The target was a bacterial DNA-binding transcriptional regulator of the ArsR family.

Target sequence: MTGTDISIVFAALADPTRLALIETLSDGESRSIVVLSQNGSITRQAVTKHLSVLEQARLVERERVGRESRFRLHPAPLVDARAYLATVSSQWDDALQRLRRFVED

Starting nanobody, numbered sequentially along the chain: EVQLLESGGGEVQPGGSLRLSCAASGFTFSSYAMSWYRQAPGKQREWVSHITTSGFTLYAESVKGRFTISRDNAKNTLYLQMSSLRAEDTAVYYCARRGSIFLRSESVWGQGTLVTVKP

Predicted complex (target, then binder):
């Protein structure tokens, strides 16, 4: 999917709590909501809601381990977001190079 | 070369405290998440605690409230403050530099330090 999917990814990332959840999952370990809720400024209910937003953007995957649900980072949407930003940055560099040539002539 | 050297293990009575240290070298310490694991005799190695580069901390349920992970990036050192120790905490404790799924970097392990809680 194209630009619409990327905007959904960026919208899901536009929250400090969701960014922190991504960081804690970046080592590839799956973790339960209980463990992910330990950093005390937010409730377990809030973490559950944030994980749902991340899941809908396909940034995390839920898996069953015994009787508990665990969450693991799914990195593909982040790779796509990085590629989008790289494209925009490249366009900016090209624009600056054209401006430089114009000024120097 | 990447090296992790644990220290601070020893014998302690139930309810006692110990502070483990892990001296890191050969890499940019502040750029990596770090963990503690432990392995009791005859059991599989299990995760104990994790600290991210931003300082977020996570604990296994069995140690939450009793153990505190911390890091000192200026000293390239990872710490585990253990309190209210129980016989079930007896294990070799390992420091680990965690890999990243984005960088395909591998985890690196220390040699371990033994903690014994006398019954």
């Amino acid at each position: 999917m194209t630009g619409t999917d990327i905007s959904i990814v960026f919208a899901a990332l536009a929250d400090p709590t969701r960014l922190a959840l991504i960081e804690t999952l970046s080592d590839g370990e799956s973790r339960s909501i209980v463990v992910l809720s330990q950093n005390g400024s937010i409730t377990r209910q809030a973490v559950t809601k944030h994980l749902s937003v991340l899941e809908q953007a396909r940034l995390v995957e839920r898996e069953r381990v015994g009787r508990e649900s665990r969450f693991r980072l799914h990195p593909a949407p982040l790779v796509d977001a990085r590629a989008y930003l790289a494209t925009v940055s490249s366009q900016w560099d090209d624009a600056l190079q054209r401006l430089r040539r114009f000024v120097e002539d | 070369e990447v090296q992790l050297l644990e220290s601070g293990g020893g014998e302690v009575q139930p309810g006692g405290s110990l502070r483990l240290s892990c001296a890191a070298s050969g890499f940019t310490f502040s750029s990596y998440a770090m963990s503690w694991y432990r392995q009791a005799p005859g059991k599989q190695r299990e995760w104990v605690s994790h600290i991210t580069t931003s300082g977020f901390t996570l604990y296994a349920e069995s140690v939450k409230g009793r153990f505190t992970i911390s890091r000192d990036n200026a000293k390239n050192t990872l710490y585990l403050q253990m309190s209210s120790l129980r016989a079930e905490d007896t294990a070799v404790y390992y420091c680990a530099r965690r890999g990243s799924i984005f960088l395909r970097s591998e985890s690196v392990w220390g040699q371990g330090t033994l903690v014994t809680v006398k019954p």

All structures were computer models, and the effects on binding were predicted from them rather than measured.

## Mutant 1: Phe56Asn + Phe102Leu

The binder's Phe56, in CDR2, lay against target Ala20 and Glu23, while Phe102, in CDR3, met target Ser26, Leu73 and Leu78. Replacing both was predicted to be very harmful. No reliable complex emerged; the loss of aromatic surface was a plausible cause.

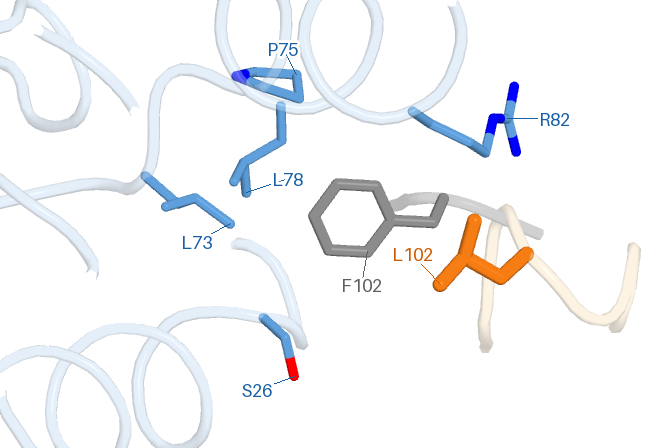
Phe102Leu overlaid on the parent's pose near target Ser26, Leu73 and Leu78, with the old side chain gray, the new one orange and target residues blue. Here and below, any dashes link polar atoms that lie close in one sampled model; the description keeps to bonds found in a majority of the models.

## Mutant 2: Thr52Ser + Ser54Gly + Tyr59Arg

In CDR2, Thr52 and Ser54 hydrogen-bonded to target Glu23, and the Tyr59 backbone to target Gln38. Predicted affinity decreased sharply, and the binding mode became uncertain. Trimming two side chains may have loosened the loop around Glu23.

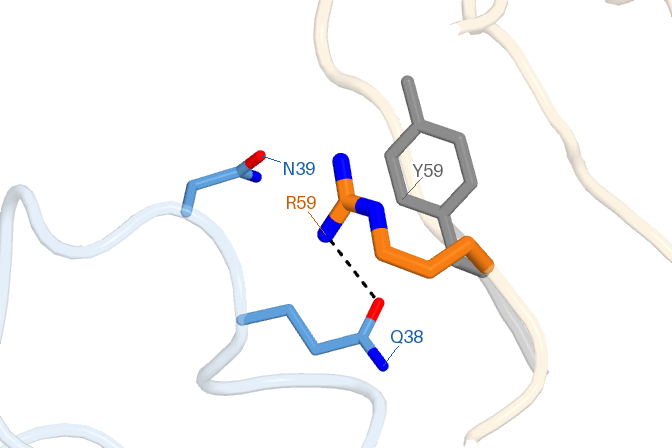
Tyr59Arg beside target Gln38 and Asn39.

## Mutant 3: Thr53Gly + Tyr59Gly + Ser100Arg

Thr53 hydrogen-bonded to target Glu23 and Tyr59 to Gln38, while Ser100 in CDR3 grazed target Ser26. The combination was predicted to be harmful. Both bonds vanished and Arg100 remained peripheral, suggesting that polar contacts had been lost without compensation.

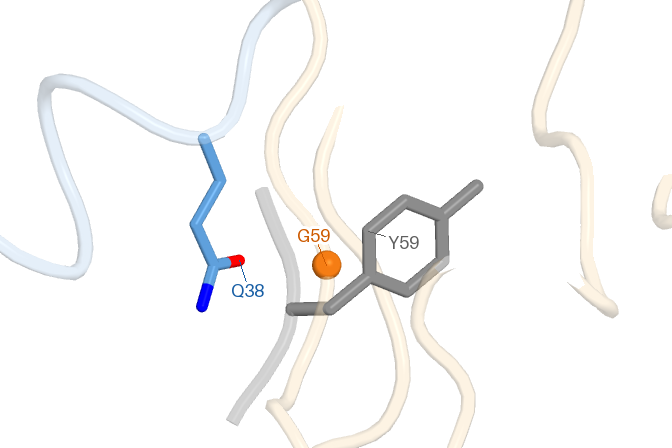
Tyr59Gly beside target Gln38.

## Mutant 4: Phe56Trp + Arg98Lys

Phe56 touched target Ala20 and Glu23; Arg98, in CDR3, formed salt bridges with target Asp27 and Glu29. Predicted affinity increased, and this mutant became the parent. Trp56 spanned target Ala20, Thr24 and Asn39, while Lys98 rested against Asp27. The larger ring may have outweighed the loss of the salt bridges and of the bonds from Thr52 and Ser54 to target Glu23, although neither mutation was tested alone.

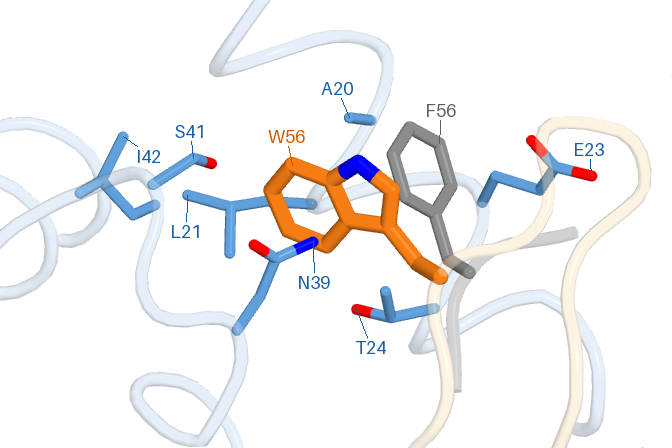
Phe56Trp among target Ala20, Glu23, Thr24 and Asn39.

## Mutant 5: Trp56Met + Lys98His

Trp56 covered target Ala20, Thr24 and Asn39, and Lys98 adjoined target Asp27. Changing both caused a large decrease in predicted affinity, with no dependable pose. Flexible methionine may have substituted poorly for a flat ring, and mostly neutral histidine for a cation.

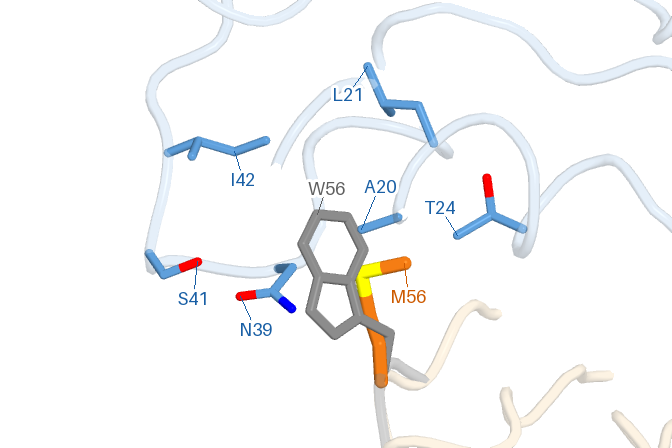
Trp56Met overlaid on the parent's pose near target Ala20, Thr24 and Asn39.

## Mutant 6: Leu58Thr + Ser107Asp

Leu58, in CDR2, contacted target Thr24 and Val35; Ser107, in CDR3, had no consistent partner. The pair was predicted to be helpful and was carried forward. The smaller Thr58 kept both contacts and Asp107 made no lasting ones, so the contacts did not explain the gain.

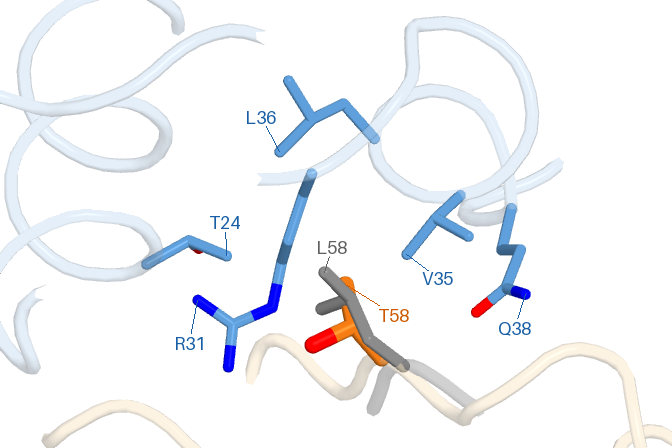
Leu58Thr beside target Thr24 and Val35.

## Mutant 7: Trp56Phe + Thr58Leu

Trp56 now reached target Thr17, Ala20, Leu21 and Asn39, while Thr58 touched target Thr24 and Val35. Restoring the starting residues was predicted to be harmless but brought no gain, and the parent was kept. Phe56 met target Ala20, Glu23 and Thr24, Leu58 added Arg31, and hydrogen bonds to Glu23 returned. The two arrangements appeared comparable, which cautioned against crediting the earlier gains to Trp56 and Thr58 alone.

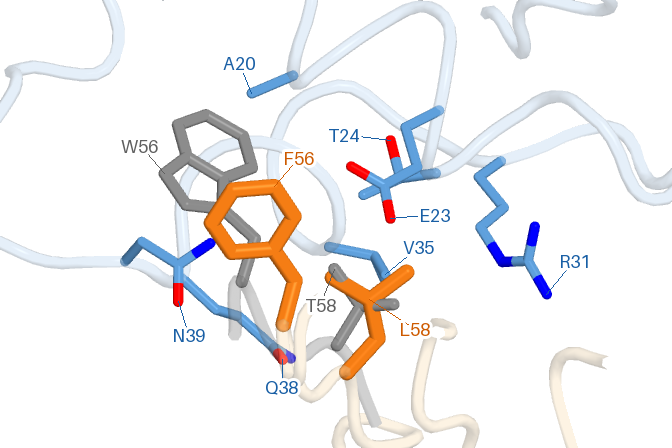
Trp56Phe + Thr58Leu near target Ala20, Glu23, Thr24 and Val35.

## Mutant 8: Thr53His + Lys98Arg + Ser100Ile

Thr53 hydrogen-bonded to target Glu23 and Lys98 to the target's Asp27 backbone; Ser100 lacked a stable contact. Predicted affinity increased, making this the new parent. His53 and Arg98 preserved those bonds, Arg98 added a salt bridge to target Glu29, and Ile100 brushed target Ser26. Arginine's broad, charged tip plausibly suited this acidic loop, though its contribution was not isolated.

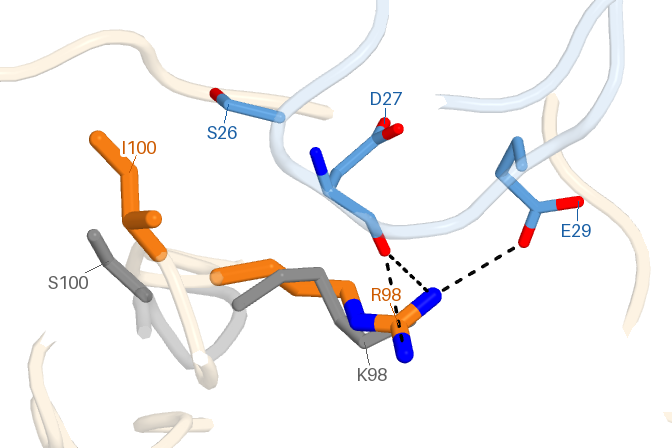
Lys98Arg + Ser100Ile beside target Ser26, Asp27 and Glu29.

## Mutant 9: Ala33Val + Trp56Ser

Ala33, in CDR1, abutted target Glu23, and Trp56 lay among target Thr17, Ala20, Leu21, Asn39 and Ile42. The mutations were predicted to be severely harmful, and the binder could not be placed reliably. Serine probably left the patch uncovered, while valine may have crowded Glu23.

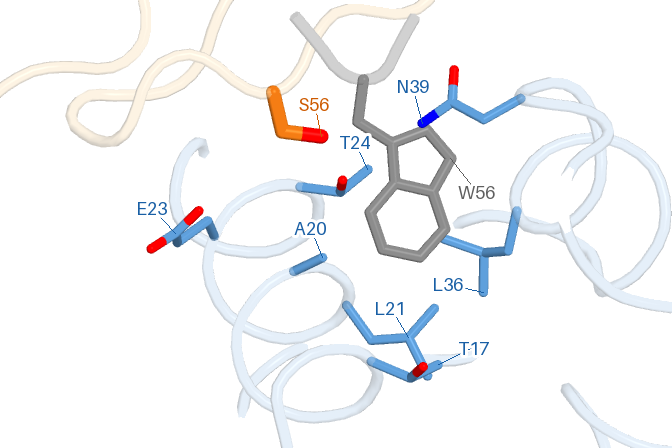
Trp56Ser among target Thr17, Ala20, Leu21 and Asn39.

## Mutant 10: His50Tyr + Arg98Gln

His50, in CDR2, touched target Thr24, and Arg98 engaged target Asp27 and Glu29. Predicted affinity decreased steeply. Without a trustworthy structure, crowding by tyrosine and loss of the positive charge both remained possible causes.

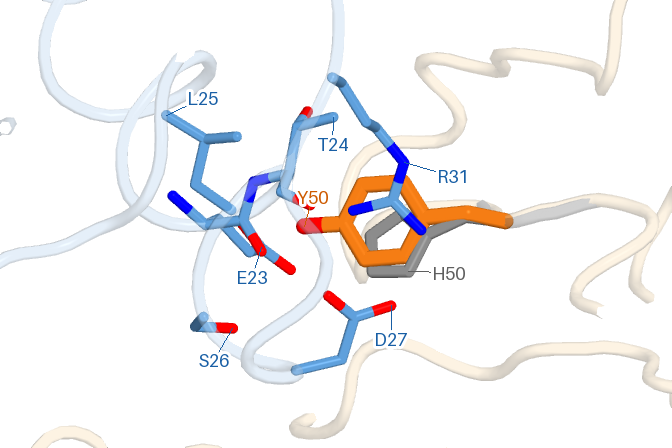
His50Tyr overlaid on the parent's pose near target Thr24 and Asp27.

## Mutant 11: His53Thr + Trp56Tyr

His53 bonded to target Glu23, while Trp56 covered the patch around target Ala20. This pair was predicted to be harmful. Thr53 retained the Glu23 bonds; Tyr56 lost target Thr17 but hydrogen-bonded to the target's Leu36 backbone. That bond apparently failed to offset reduced packing here and elsewhere.

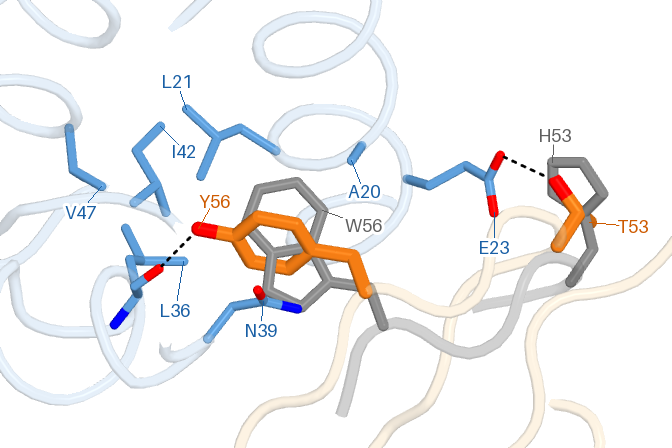
His53Thr + Trp56Tyr near target Ala20, Glu23 and Leu36.

## Mutant 12: Thr52His + Arg98Asn

Thr52 sat against target Glu23, and Arg98 paired with target Glu29. A large decrease in predicted affinity followed their replacement, and the pose was unresolved. Histidine may have been too bulky, and short, neutral asparagine could not supply a salt bridge.

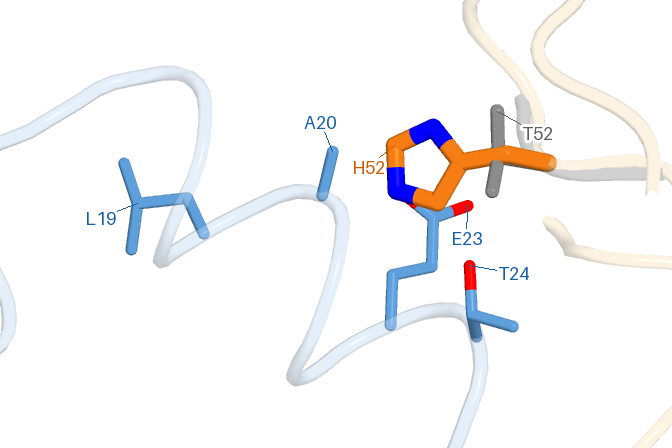
Thr52His overlaid on the parent's pose near target Ala20, Glu23 and Thr24.

## Mutant 13: Thr52Asn + Thr57Ser

Thr52 contacted target Glu23, whereas Thr57 only skimmed target Gln38 and Asn39. Predicted affinity was essentially unchanged, and the parent stayed. Asn52 gained hydrogen bonds to target Thr24 and the Ala20 backbone, Ser57 had no regular partner, and Arg98 lost its bond to target Asp27. Gains and losses may have cancelled.

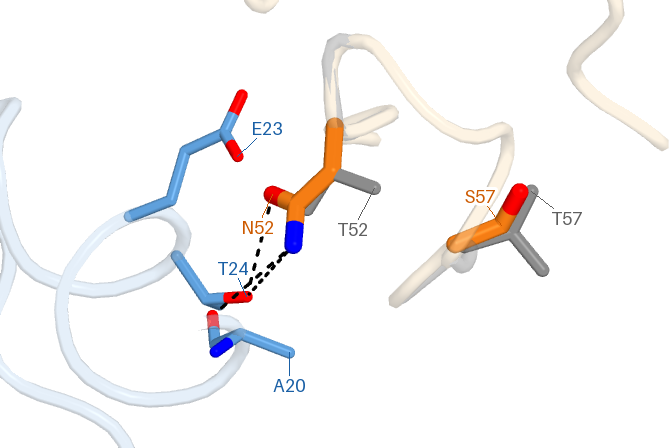
Thr52Asn + Thr57Ser with target Ala20, Glu23 and Thr24.

## Mutant 14: Arg98Asp + Phe102Leu

Arg98 held target Asp27 and Glu29, and Phe102 rested on target Leu73 and Pro75. These substitutions were predicted to be very harmful and gave no credible complex. The acidic loop probably repelled aspartate, and leucine may have covered less nonpolar surface.

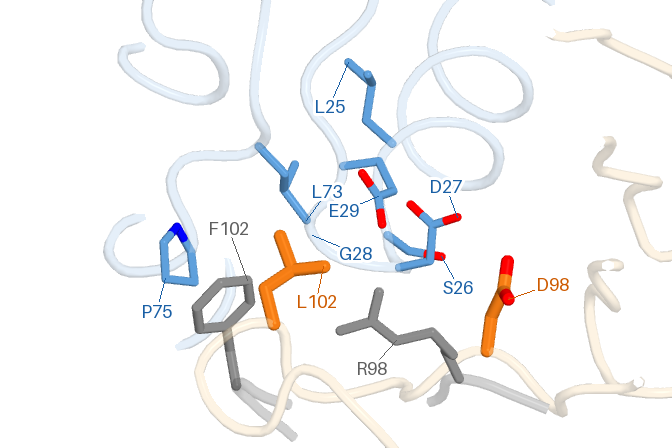
Arg98Asp + Phe102Leu overlaid on the parent's pose near target Asp27, Glu29, Leu73 and Pro75.

## Mutant 15: Trp56Leu + Thr58Arg + Phe102Tyr

Trp56 occupied the target's Ala20 patch, Thr58 met its Thr24 and Val35, and Phe102 its Leu73 and Pro75. Predicted affinity decreased greatly, leaving the geometry uncertain. Removing a ring while bringing a charge and a hydroxyl to largely nonpolar sites may have spoiled the fit.

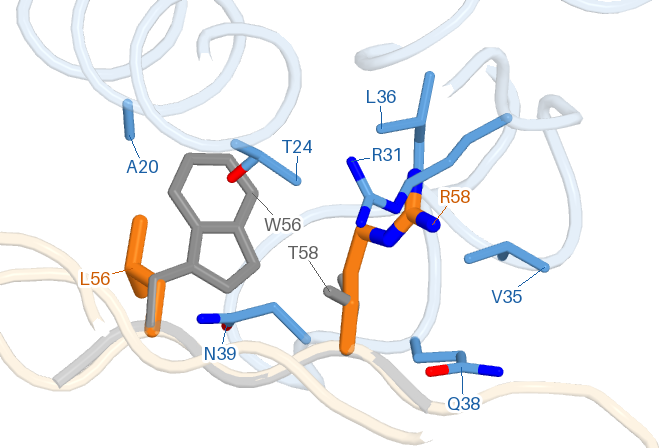
Trp56Leu + Thr58Arg overlaid on the parent's pose near target Ala20, Thr24, Arg31 and Val35.

## Mutant 16: Thr58Tyr + Phe102Trp

Thr58 bordered target Thr24 and Val35, and Phe102 target Leu73 and Pro75. Enlarging both was predicted to be harmful. Tyr58 added target Leu36, while Trp102 exchanged Leu73 for Leu78 and hydrogen-bonded to target Ser26. However, Trp56 lost target Ile42 and Arg98 its bond to Asp27, suggesting that the bulk displaced existing contacts.

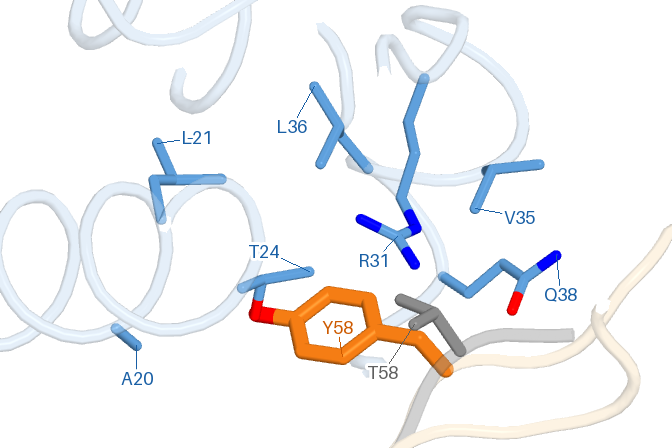
Thr58Tyr beside target Thr24, Val35 and Leu36.

## Mutant 17: His53Tyr + Trp56Gln

His53 hydrogen-bonded to target Glu23, and Trp56 touched target residues including Leu21 and Ile42. The mutant showed a steep decrease in predicted affinity and no well-defined pose. Polar glutamine likely matched that surface poorly, though Tyr53 may also have contributed.

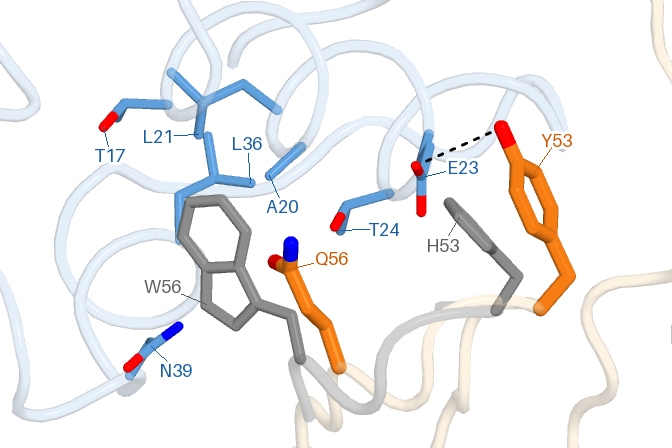
His53Tyr + Trp56Gln near target Ala20, Leu21 and Glu23.

## Mutant 18: His50Thr + Trp56His

His50 leaned on target Thr24, and Trp56 on the neighboring Ala20 patch. Shrinking both was predicted to be highly harmful. No convincing arrangement was found, perhaps because the smaller side chains left gaps along the target helix.

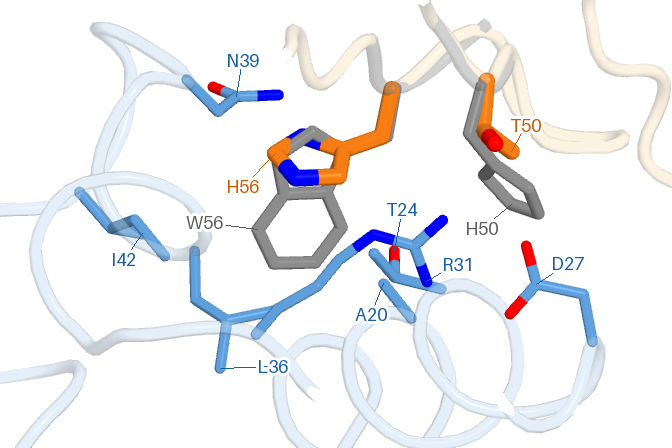
His50Thr + Trp56His overlaid on the parent's pose near target Ala20, Thr24 and Asn39.

## Mutant 19: Ser35Asn + Phe102Ile

The binder's Ser35, in CDR1, lightly contacted target Asp27, while Phe102 covered target Leu73 and Pro75. Predicted affinity decreased. Asn35 grazed target Arg31, and Ile102 shifted to target Leu78 and Val79. Framework residues Tyr37 and Trp47 lost target Glu29 and Arg31, respectively, so the disturbance seemed to spread beyond the mutated sites.

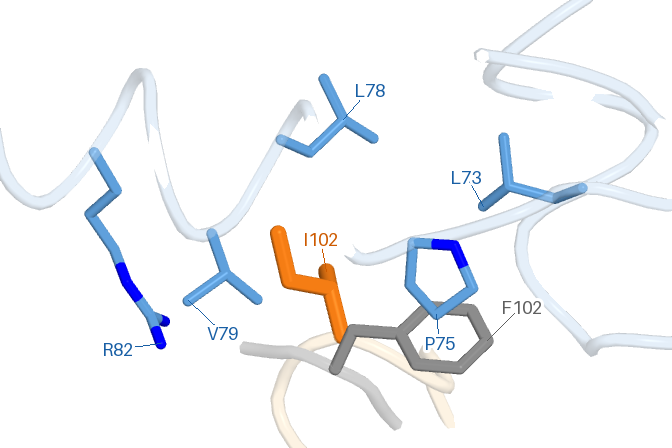
Phe102Ile among target Leu73, Pro75, Leu78 and Val79.

## The final design and the target's preferences

Mutant 8 was the best overall, carrying Thr53His + Phe56Trp + Leu58Thr + Ser100Ile + Ser107Asp relative to the start. Its predicted affinity was far higher, although its interface was modelled with only moderate confidence.

Final sequence: EVQLLESGGGEVQPGGSLRLSCAASGFTFSSYAMSWYRQAPGKQREWVSHITHSGWTTYAESVKGRFTISRDNAKNTLYLQMSSLRAEDTAVYYCARRGIIFLRSEDVWGQGTLVTVKP

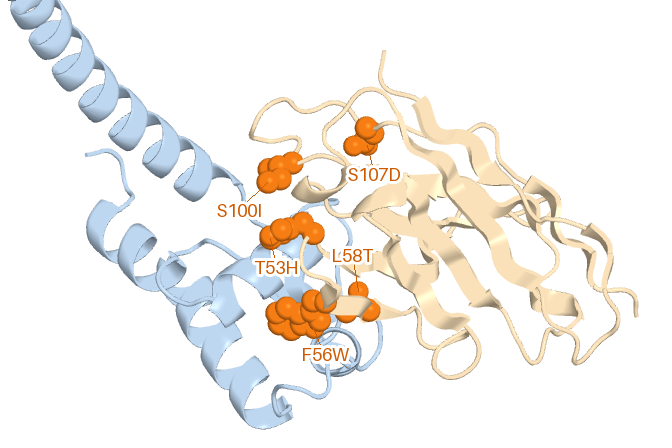
The final complex, with the target pale blue, the binder pale orange and side chains differing from the start as orange spheres.

The predictions favored a large hydrophobic ring at binder position 56 against the target's Ala20 patch: tryptophan alongside Thr58, or phenylalanine alongside Leu58. They also favored a cation at 98 facing target Asp27 and Glu29, phenylalanine at 102 on target Leu73 and Pro75, and a hydrogen-bonding residue at 53 for target Glu23. The binder's His50, a compact polar residue at 52, and framework Tyr37 and Trp47 completed the surface.

They disfavored mutants with nonaromatic or more polar residues at 56, neutral or acidic residues at 98, arginine or tyrosine at 58, added glycines in CDR2, or replacements for His50 or Phe102. Because mutations always came in groups, each of these preferences remained an inference.